# Side-chain swaps in a minibinder for a SUF regulator

The target is the SUF system Fe-S cluster assembly regulator from Gammaproteobacteria.

Target sequence: MLKLSRLTDYAAVVMAQIARHAHASHAAADLAEAVQLPHPTVSKTLKMLARAGLLVSQRGAQGGYRLARPASQITAADIIAAIEGPCHDRMQPSRRGLRACRYLRCGG

Starting binder: SERNFIIRVLMLELIIIVASKTEIEEKEFYYIKRIGVLGRDSKSQKIGYNKLKNIAEKYRDKVFTEEEKEIIKEILKAIKKLLNQ

Structure prediction before any mutation:
């Protein structure tokens, strides 16, 4: 059966929060408060998303996270892969502009 | 269920695009996240779909590029089809 973990749900919510203010840098603590999730959970998802290249992080007084590319270029498949790992049985390579249809084919 | 999984994936793509370009009031955005993304039942998914659809339509010609409008149109059509099965 096809299931997404709770961690993937949290990552998507965090990504949506960052996307609302895409030109700002977002501290982990501020994101945790905004999405109403525990700080350790949010920190974990942020690190995984950054490792996958979906976020960039900065250090210092202006530190935090921001999107690595425009929100329109980030797919659910990218987020799922960042949290769940690559899914050969769930995903197919997508054509640009038909992103939604690939999930129907991969989920099979 | 495969239908529920696909709806959730499509909802994730939709909320990220819409949230990136529209000014949704904080209370409305929290509600959409809680119902539309974190909800796992058909009723919650229909509510989230309708709210995101209404926001996307309200701002369609104001903030979205032609490419983004097509992506949103495809996503909304796919979700509606799955919810009606």
């Amino acid at each position: 059966m096809l299931k997404l973990s709770r961690l993937t749900d949290y990552a998507a919510v965090v990504m949506a929060q960052i996307a609302r203010h895409a030109h700002a840098s977002h501290a982990a603590a501020d994101l945790a408060e905004a999405v109403q999730l525990p700080h350790p959970t949010v920190s974990k998802t942020l690190k995984m998303l950054a490792r996958a290249g979906l976020l960039v992080s900065q250090r210092g007084a202006q530190g935090g996270y921001r999107l690595a590319r425009p929100a329109s270029q980030i797919t659910a498949a990218d987020i799922i892969a960042a949290i769940e790992g690559p899914c050969h049985d769930r995903m197919q390579p997508s054509r640009r502009g038909l992103r939604a249809c690939r999930y129907l084919r991969c989920g099979g | 269920s495969e239908r529920n999984f696909i709806i959730r994936v499509l909802m994730l793509e939709l909320i990220i695009i819409v949230a990136s370009k529209t000014e949704i009031e904080e209370k409305e955005f929290y509600y959409i996240k809680r119902i539309g993304v974190l909800g796992r039942d058909s009723k919650s998914q229909k509510i989230g779909y309708n709210k995101l659809k209404n926001i996307a339509e309200k701002y369609r010609d104001k903030v979205f590029t032609e490419e983004e409008k097509e992506i949103i149109k495809e996503i909304l059509k796919a979700i509606k089809k799955l919810l009606n099965q």

Every structure and binding outcome here is computed rather than measured.

## L12I

What does L12I do to predicted binding strength? It increases it. Leu12, in the binder's first helix, rests against target Ala12, while isoleucine reaches target Ala76 too. Branching nearer the backbone probably suits this nonpolar surface. The candidate becomes the baseline, the best design so far.

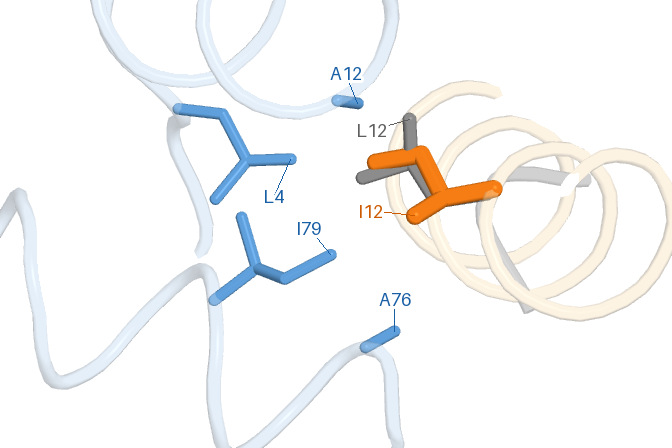
L12I near target Ala12 and Ala76, with the old side chain gray, the new one orange and target residues blue. Throughout, dashed lines are the polar contacts of just the one model drawn; the description keeps to bonds found in a majority of the models.

## E74R

Does E74R disrupt the modelled association? No, it is essentially unaffected. Glu74, in the binder's fourth helix, has no consistent partner on the target. Arginine reaches target Leu98, but that brings no clear benefit, and the baseline stands.

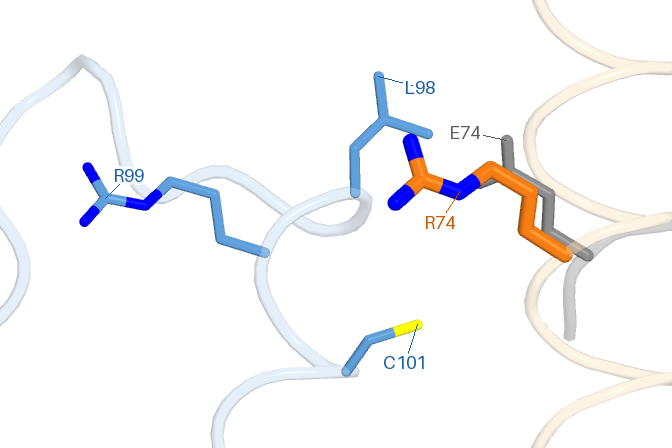
E74R near target Leu98, Arg99 and Cys101.

## F5Y

True or false: would F5Y boost predicted affinity? True, and by a large margin. Both rings lie against target Leu2 and Leu4. Further along the binder's first helix, Val9 gains contact with target Ile80, and Ala19 with target Ala16. Tyrosine may seat the helix better, though its added hydroxyl has no evident hydrogen-bond partner. Tyr5 joins Ile12 in the baseline.

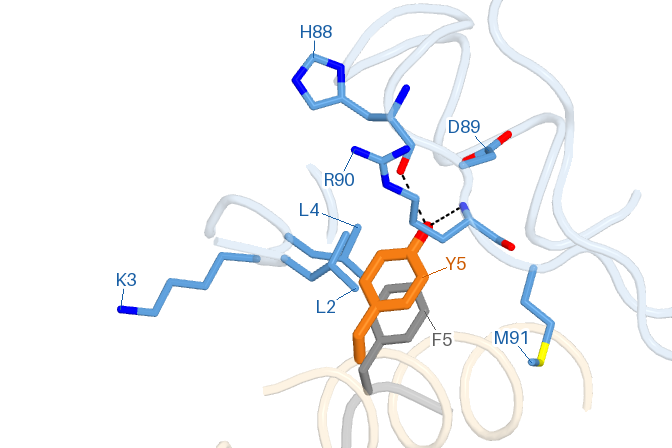
F5Y near target Leu2, Lys3, Leu4 and Met91.

## K27S

Would K27S be worth keeping? No, predicted binding declines sharply. Neither lysine nor serine at this second-helix position steadily touches the target. Binder Arg34, however, loses its hydrogen bonds to the backbone of target Val35 and Gln36, while new contacts form elsewhere. The damage seems indirect, perhaps because serine supports a helix less well.

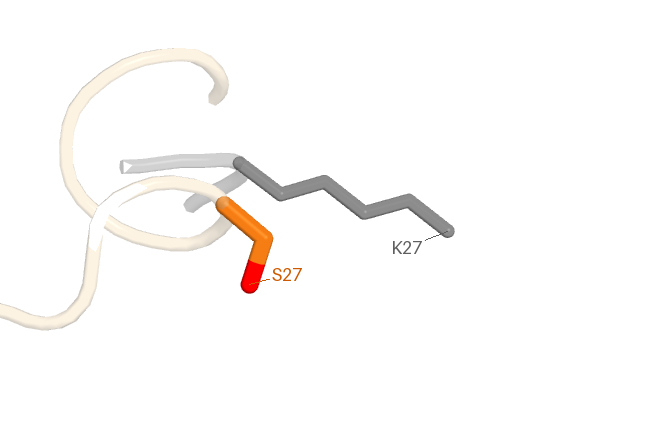
K27S, with no target residue close enough to draw.

## I16L

How does I16L affect computed binding strength? It decreases it. Binder Ile16, in the first helix, nestles against target Met15, Ala16 and Ile79. Leucine keeps Ile79 but trades the others for Ala76, and the binder shifts, pulling its Ile15, Ser20 and Tyr30 off their partners. The two side chains are isomers, so shape appears to matter here.

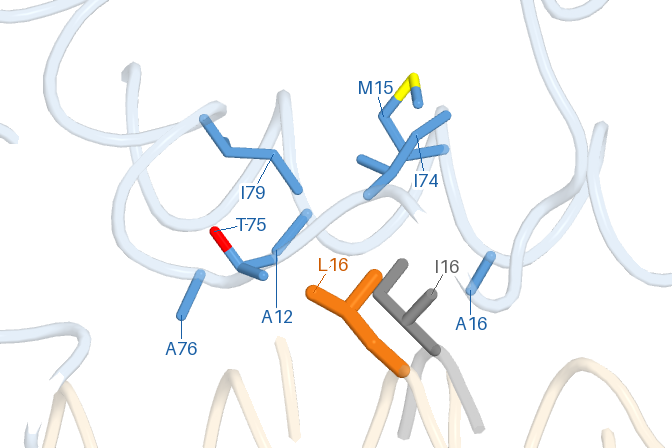
I16L near target Met15, Ala16, Ala76 and Ile79.

## I35R

Is I35R predicted to disrupt association? Yes, severely. This position in the binder's second helix makes no lasting target contact with either residue, and losing the contact between binder Ala19 and target Ala16 hardly explains so large a drop. A charge replacing a hydrophobic side chain might disturb the binder's own fold.

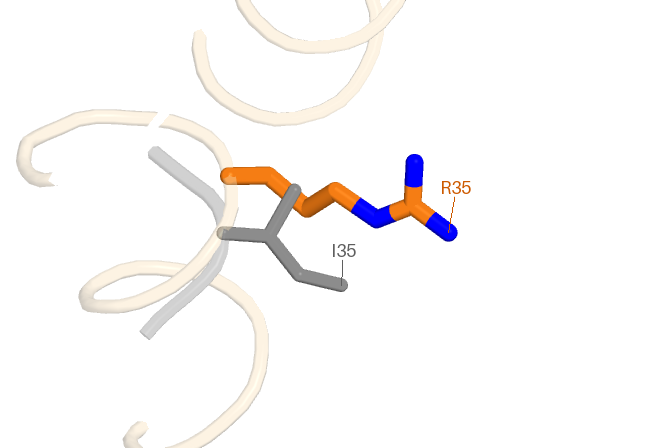
I35R, with no target residue near enough to show.

## Y5K

True or false: would Y5K raise modelled affinity? False; it goes down. Lysine hydrogen-bonds to the backbone of target Leu2 but gives up the ring's packing against Leu2 and Leu4. Binder Ile16, Ala19 and Ser20 also lose contacts. The new bond apparently cannot replace a broad nonpolar face.

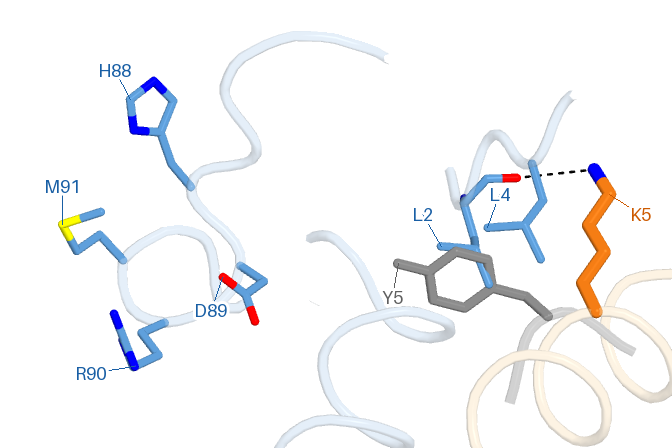
Y5K near target Leu2, Leu4 and Met91.

## Y5R

If Y5R were adopted, would it earn its place? No, predicted binding falls steeply. Arginine only grazes target Leu2, Lys3 and Leu4, and binder Arg34 loses its bonds to the target's backbone. Together with lysine, this suggests that the target's leucines prefer an aromatic ring to a flexible, charged chain.

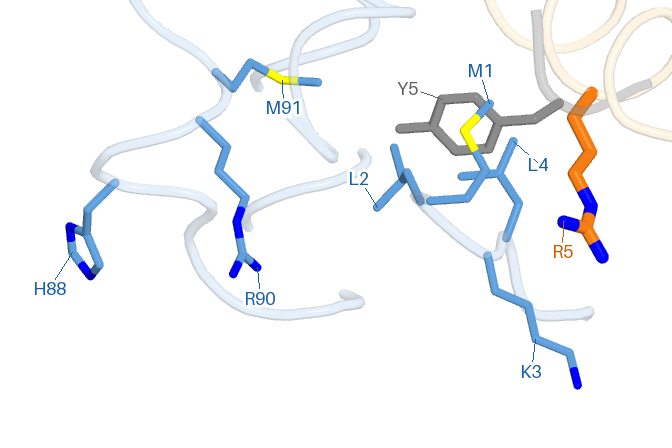
Y5R near target Leu2, Lys3 and Leu4.

## E74W

What impact does E74W have on expected binding strength? Almost none. In the present baseline, binder Glu74 already touches target Leu98, and tryptophan does the same. The larger ring finds no further partner, so glutamate stays.

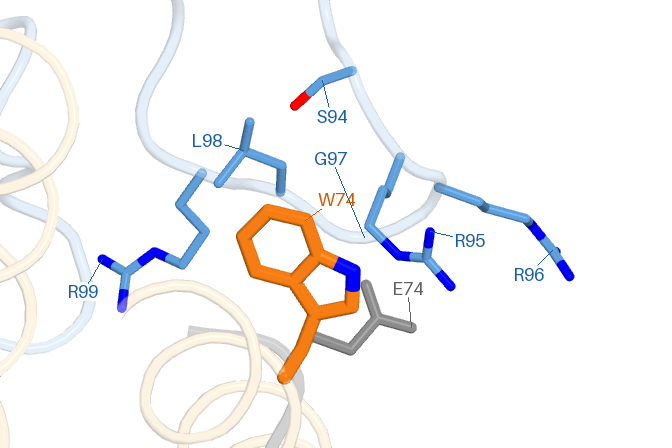
E74W near target Arg95, Leu98 and Arg99.

## I16A

Does I16A disrupt the computed association? Yes, greatly. Alanine's methyl group merely brushes target Ala76, abandoning isoleucine's contacts with target Met15, Ala16 and Ile79. Binder Ile15, Ser20 and Phe29 lose contacts too. Leucine seems to fit this spot poorly, and alanine to leave it largely empty.

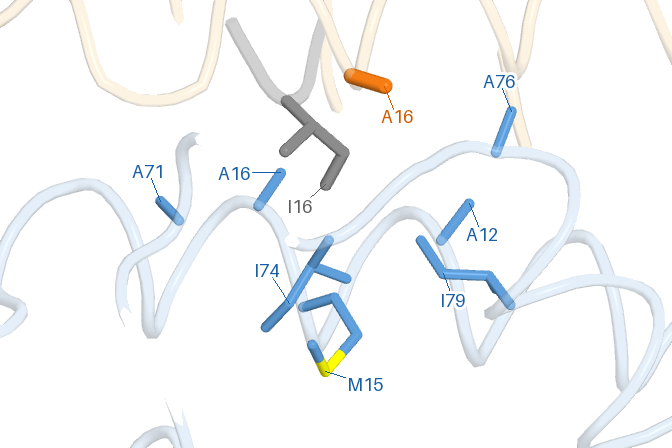
I16A near target Met15, Ala16, Ala76 and Ile79.

## F29E

True or false: would F29E lift predicted affinity? False; it drops a long way. Phe29, in the binder's second helix, covers target Ala16, Gln17 and Arg20. Glutamate could in principle pair with that arginine, but the candidate cannot be placed reliably on the target, so its contacts are unknown. The ring's packing is probably the important loss.

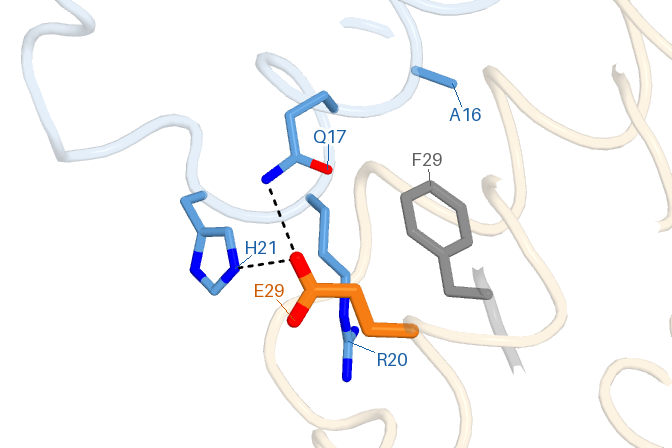
F29E near target Ala16, Gln17, Arg20 and His21.

## E74R

Would E74R be worth keeping now that the baseline carries Tyr5? No, modelled binding declines. Binder Glu74 touches target Leu98, whereas arginine now holds no stable contact. The same swap was neutral earlier, so its effect may depend on the rest of the binder.

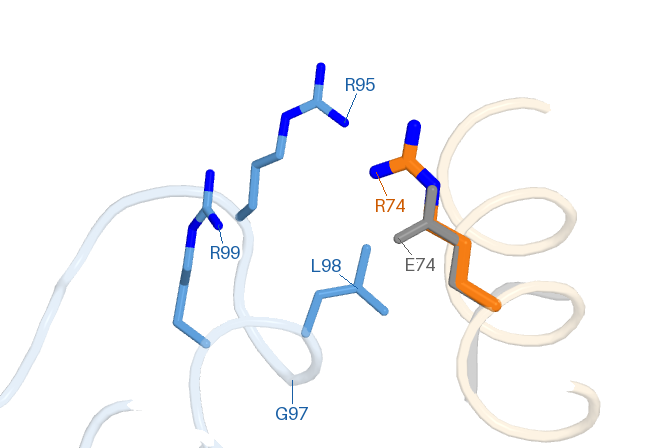
E74R near target Arg95, Leu98 and Arg99.

## I15V

How does I15V change predicted binding strength? It decreases it. Ile15, in the binder's first helix, leans on target Ala16, which the shorter valine scarcely reaches. Binder Arg34 also loses its hydrogen bond to the backbone of target Val35. Alanine protrudes so little that its partner probably has to supply the length.

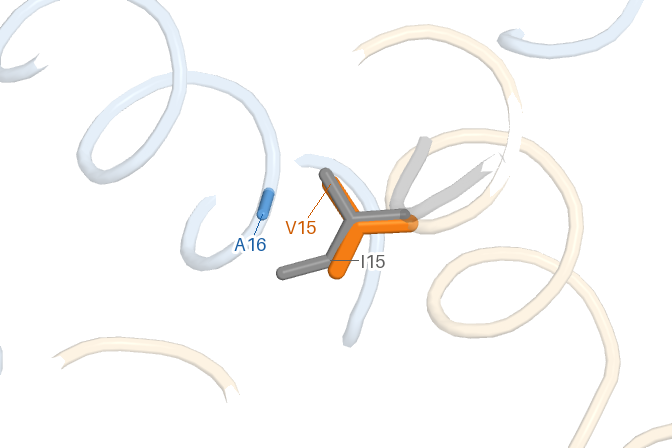
I15V near target Ala16.

## V37I

Does V37I disrupt the expected association? No, it is about the same. Both residues press against target Val13 from the binder's second helix. The extra carbon seems to be tolerated without adding much, and the baseline keeps valine.

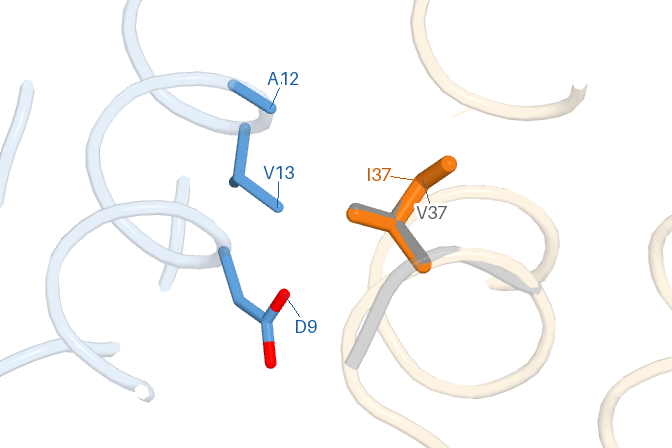
V37I near target Asp9, Ala12 and Val13.

## E26Y

True or false: would E26Y boost computed affinity? False; it falls markedly. Glu26, in the binder's second helix, forms a salt bridge with target Arg20. Uncharged tyrosine cannot, and only skims target Ala34 and Gln36. The binder shifts, and its Val9, Ile16 and Ala19 lose contacts, suggesting that the charge pair helps position both helices.

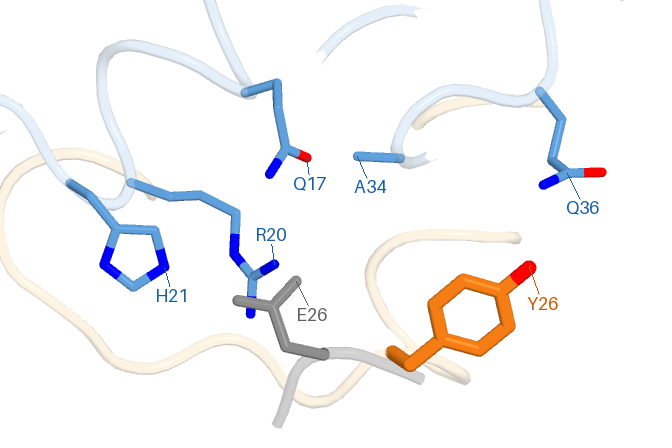
E26Y near target Arg20, Ala34 and Gln36.

## E68F

Would E68F be worth adopting? Not especially; predicted binding barely changes. Glu68, in the binder's fourth helix, hardly touches target Ser72, while phenylalanine lies against it. A small polar serine probably offers the ring little, and contacts elsewhere are both gained and lost. The baseline stands.

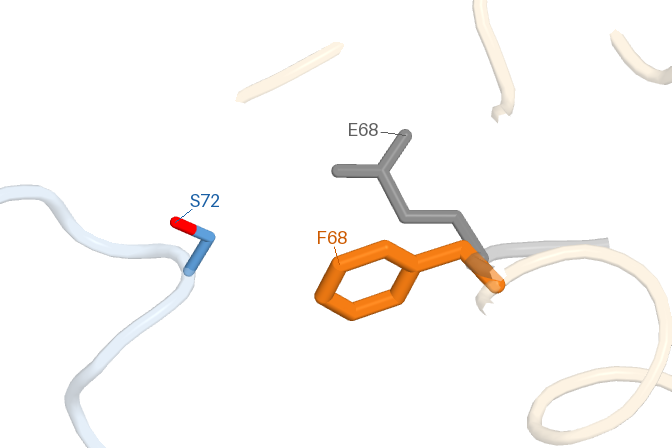
E68F near target Ser72.

## I79M

What does I79M do to modelled binding strength? It increases it. Neither isoleucine nor methionine at this position in the binder's fourth helix keeps contact with the target, so the interface offers no explanation. Flexible methionine may fit better within the binder itself. The swap is carried forward.

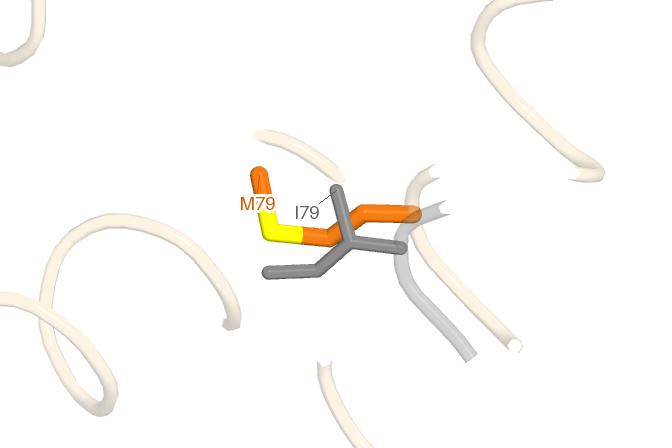
I79M, with no target residue close enough to appear.

## F5Y+L12I+I79M

This combination is the best design overall. It is predicted to bind far better than the starting binder, with a confidently modelled interface.

Final binder: SERNYIIRVLMIELIIIVASKTEIEEKEFYYIKRIGVLGRDSKSQKIGYNKLKNIAEKYRDKVFTEEEKEIIKEILKAMKKLLNQ

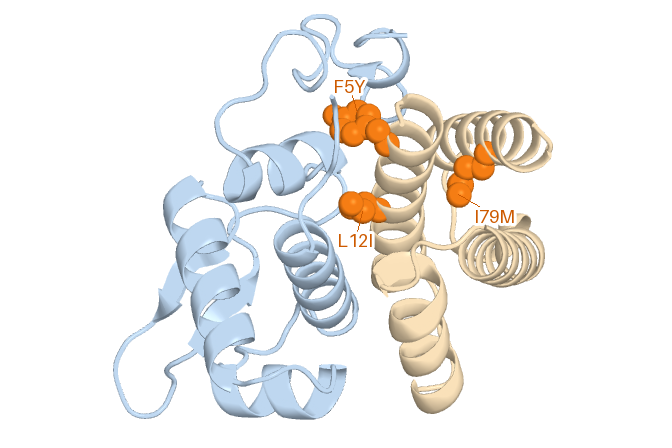
The whole final complex, with the target pale blue, the binder pale orange and side chains that differ from the start as orange spheres.

## What does this target want from a binder?

The predictions favor a closely fitted nonpolar face on the binder's first helix. Position 5 needs an aromatic ring against target Leu2 and Leu4, with tyrosine the best of those tried. Isoleucine is preferred at 12 for target Ala12 and Ala76, at 15 for target Ala16, and at 16 for target Met15, Ala16 and Ile79.

On the second helix, they favor a ring at 29 over target Ala16, Gln17 and Arg20, a negative charge at 26 for that same arginine, and valine or isoleucine at 37 against target Val13.

Other polar contacts complete the modelled interface, though no swap tests them directly. Binder Arg8 and Arg40 pair with target Asp9, binder Glu13 pairs with target Arg99, and binder Arg34 bonds to the backbone of target Val35 and Gln36.

The predictions argue against replacing the rings at binder positions 5 and 29 with charges, shortening 15 or 16, putting leucine at 16, or breaking the Glu26 salt bridge. Extra bulk at 68 or 74 offers no computed gain. Positions away from the target also deserve care: the predictions favor keeping binder Lys27 and Ile35, and placing methionine at 79.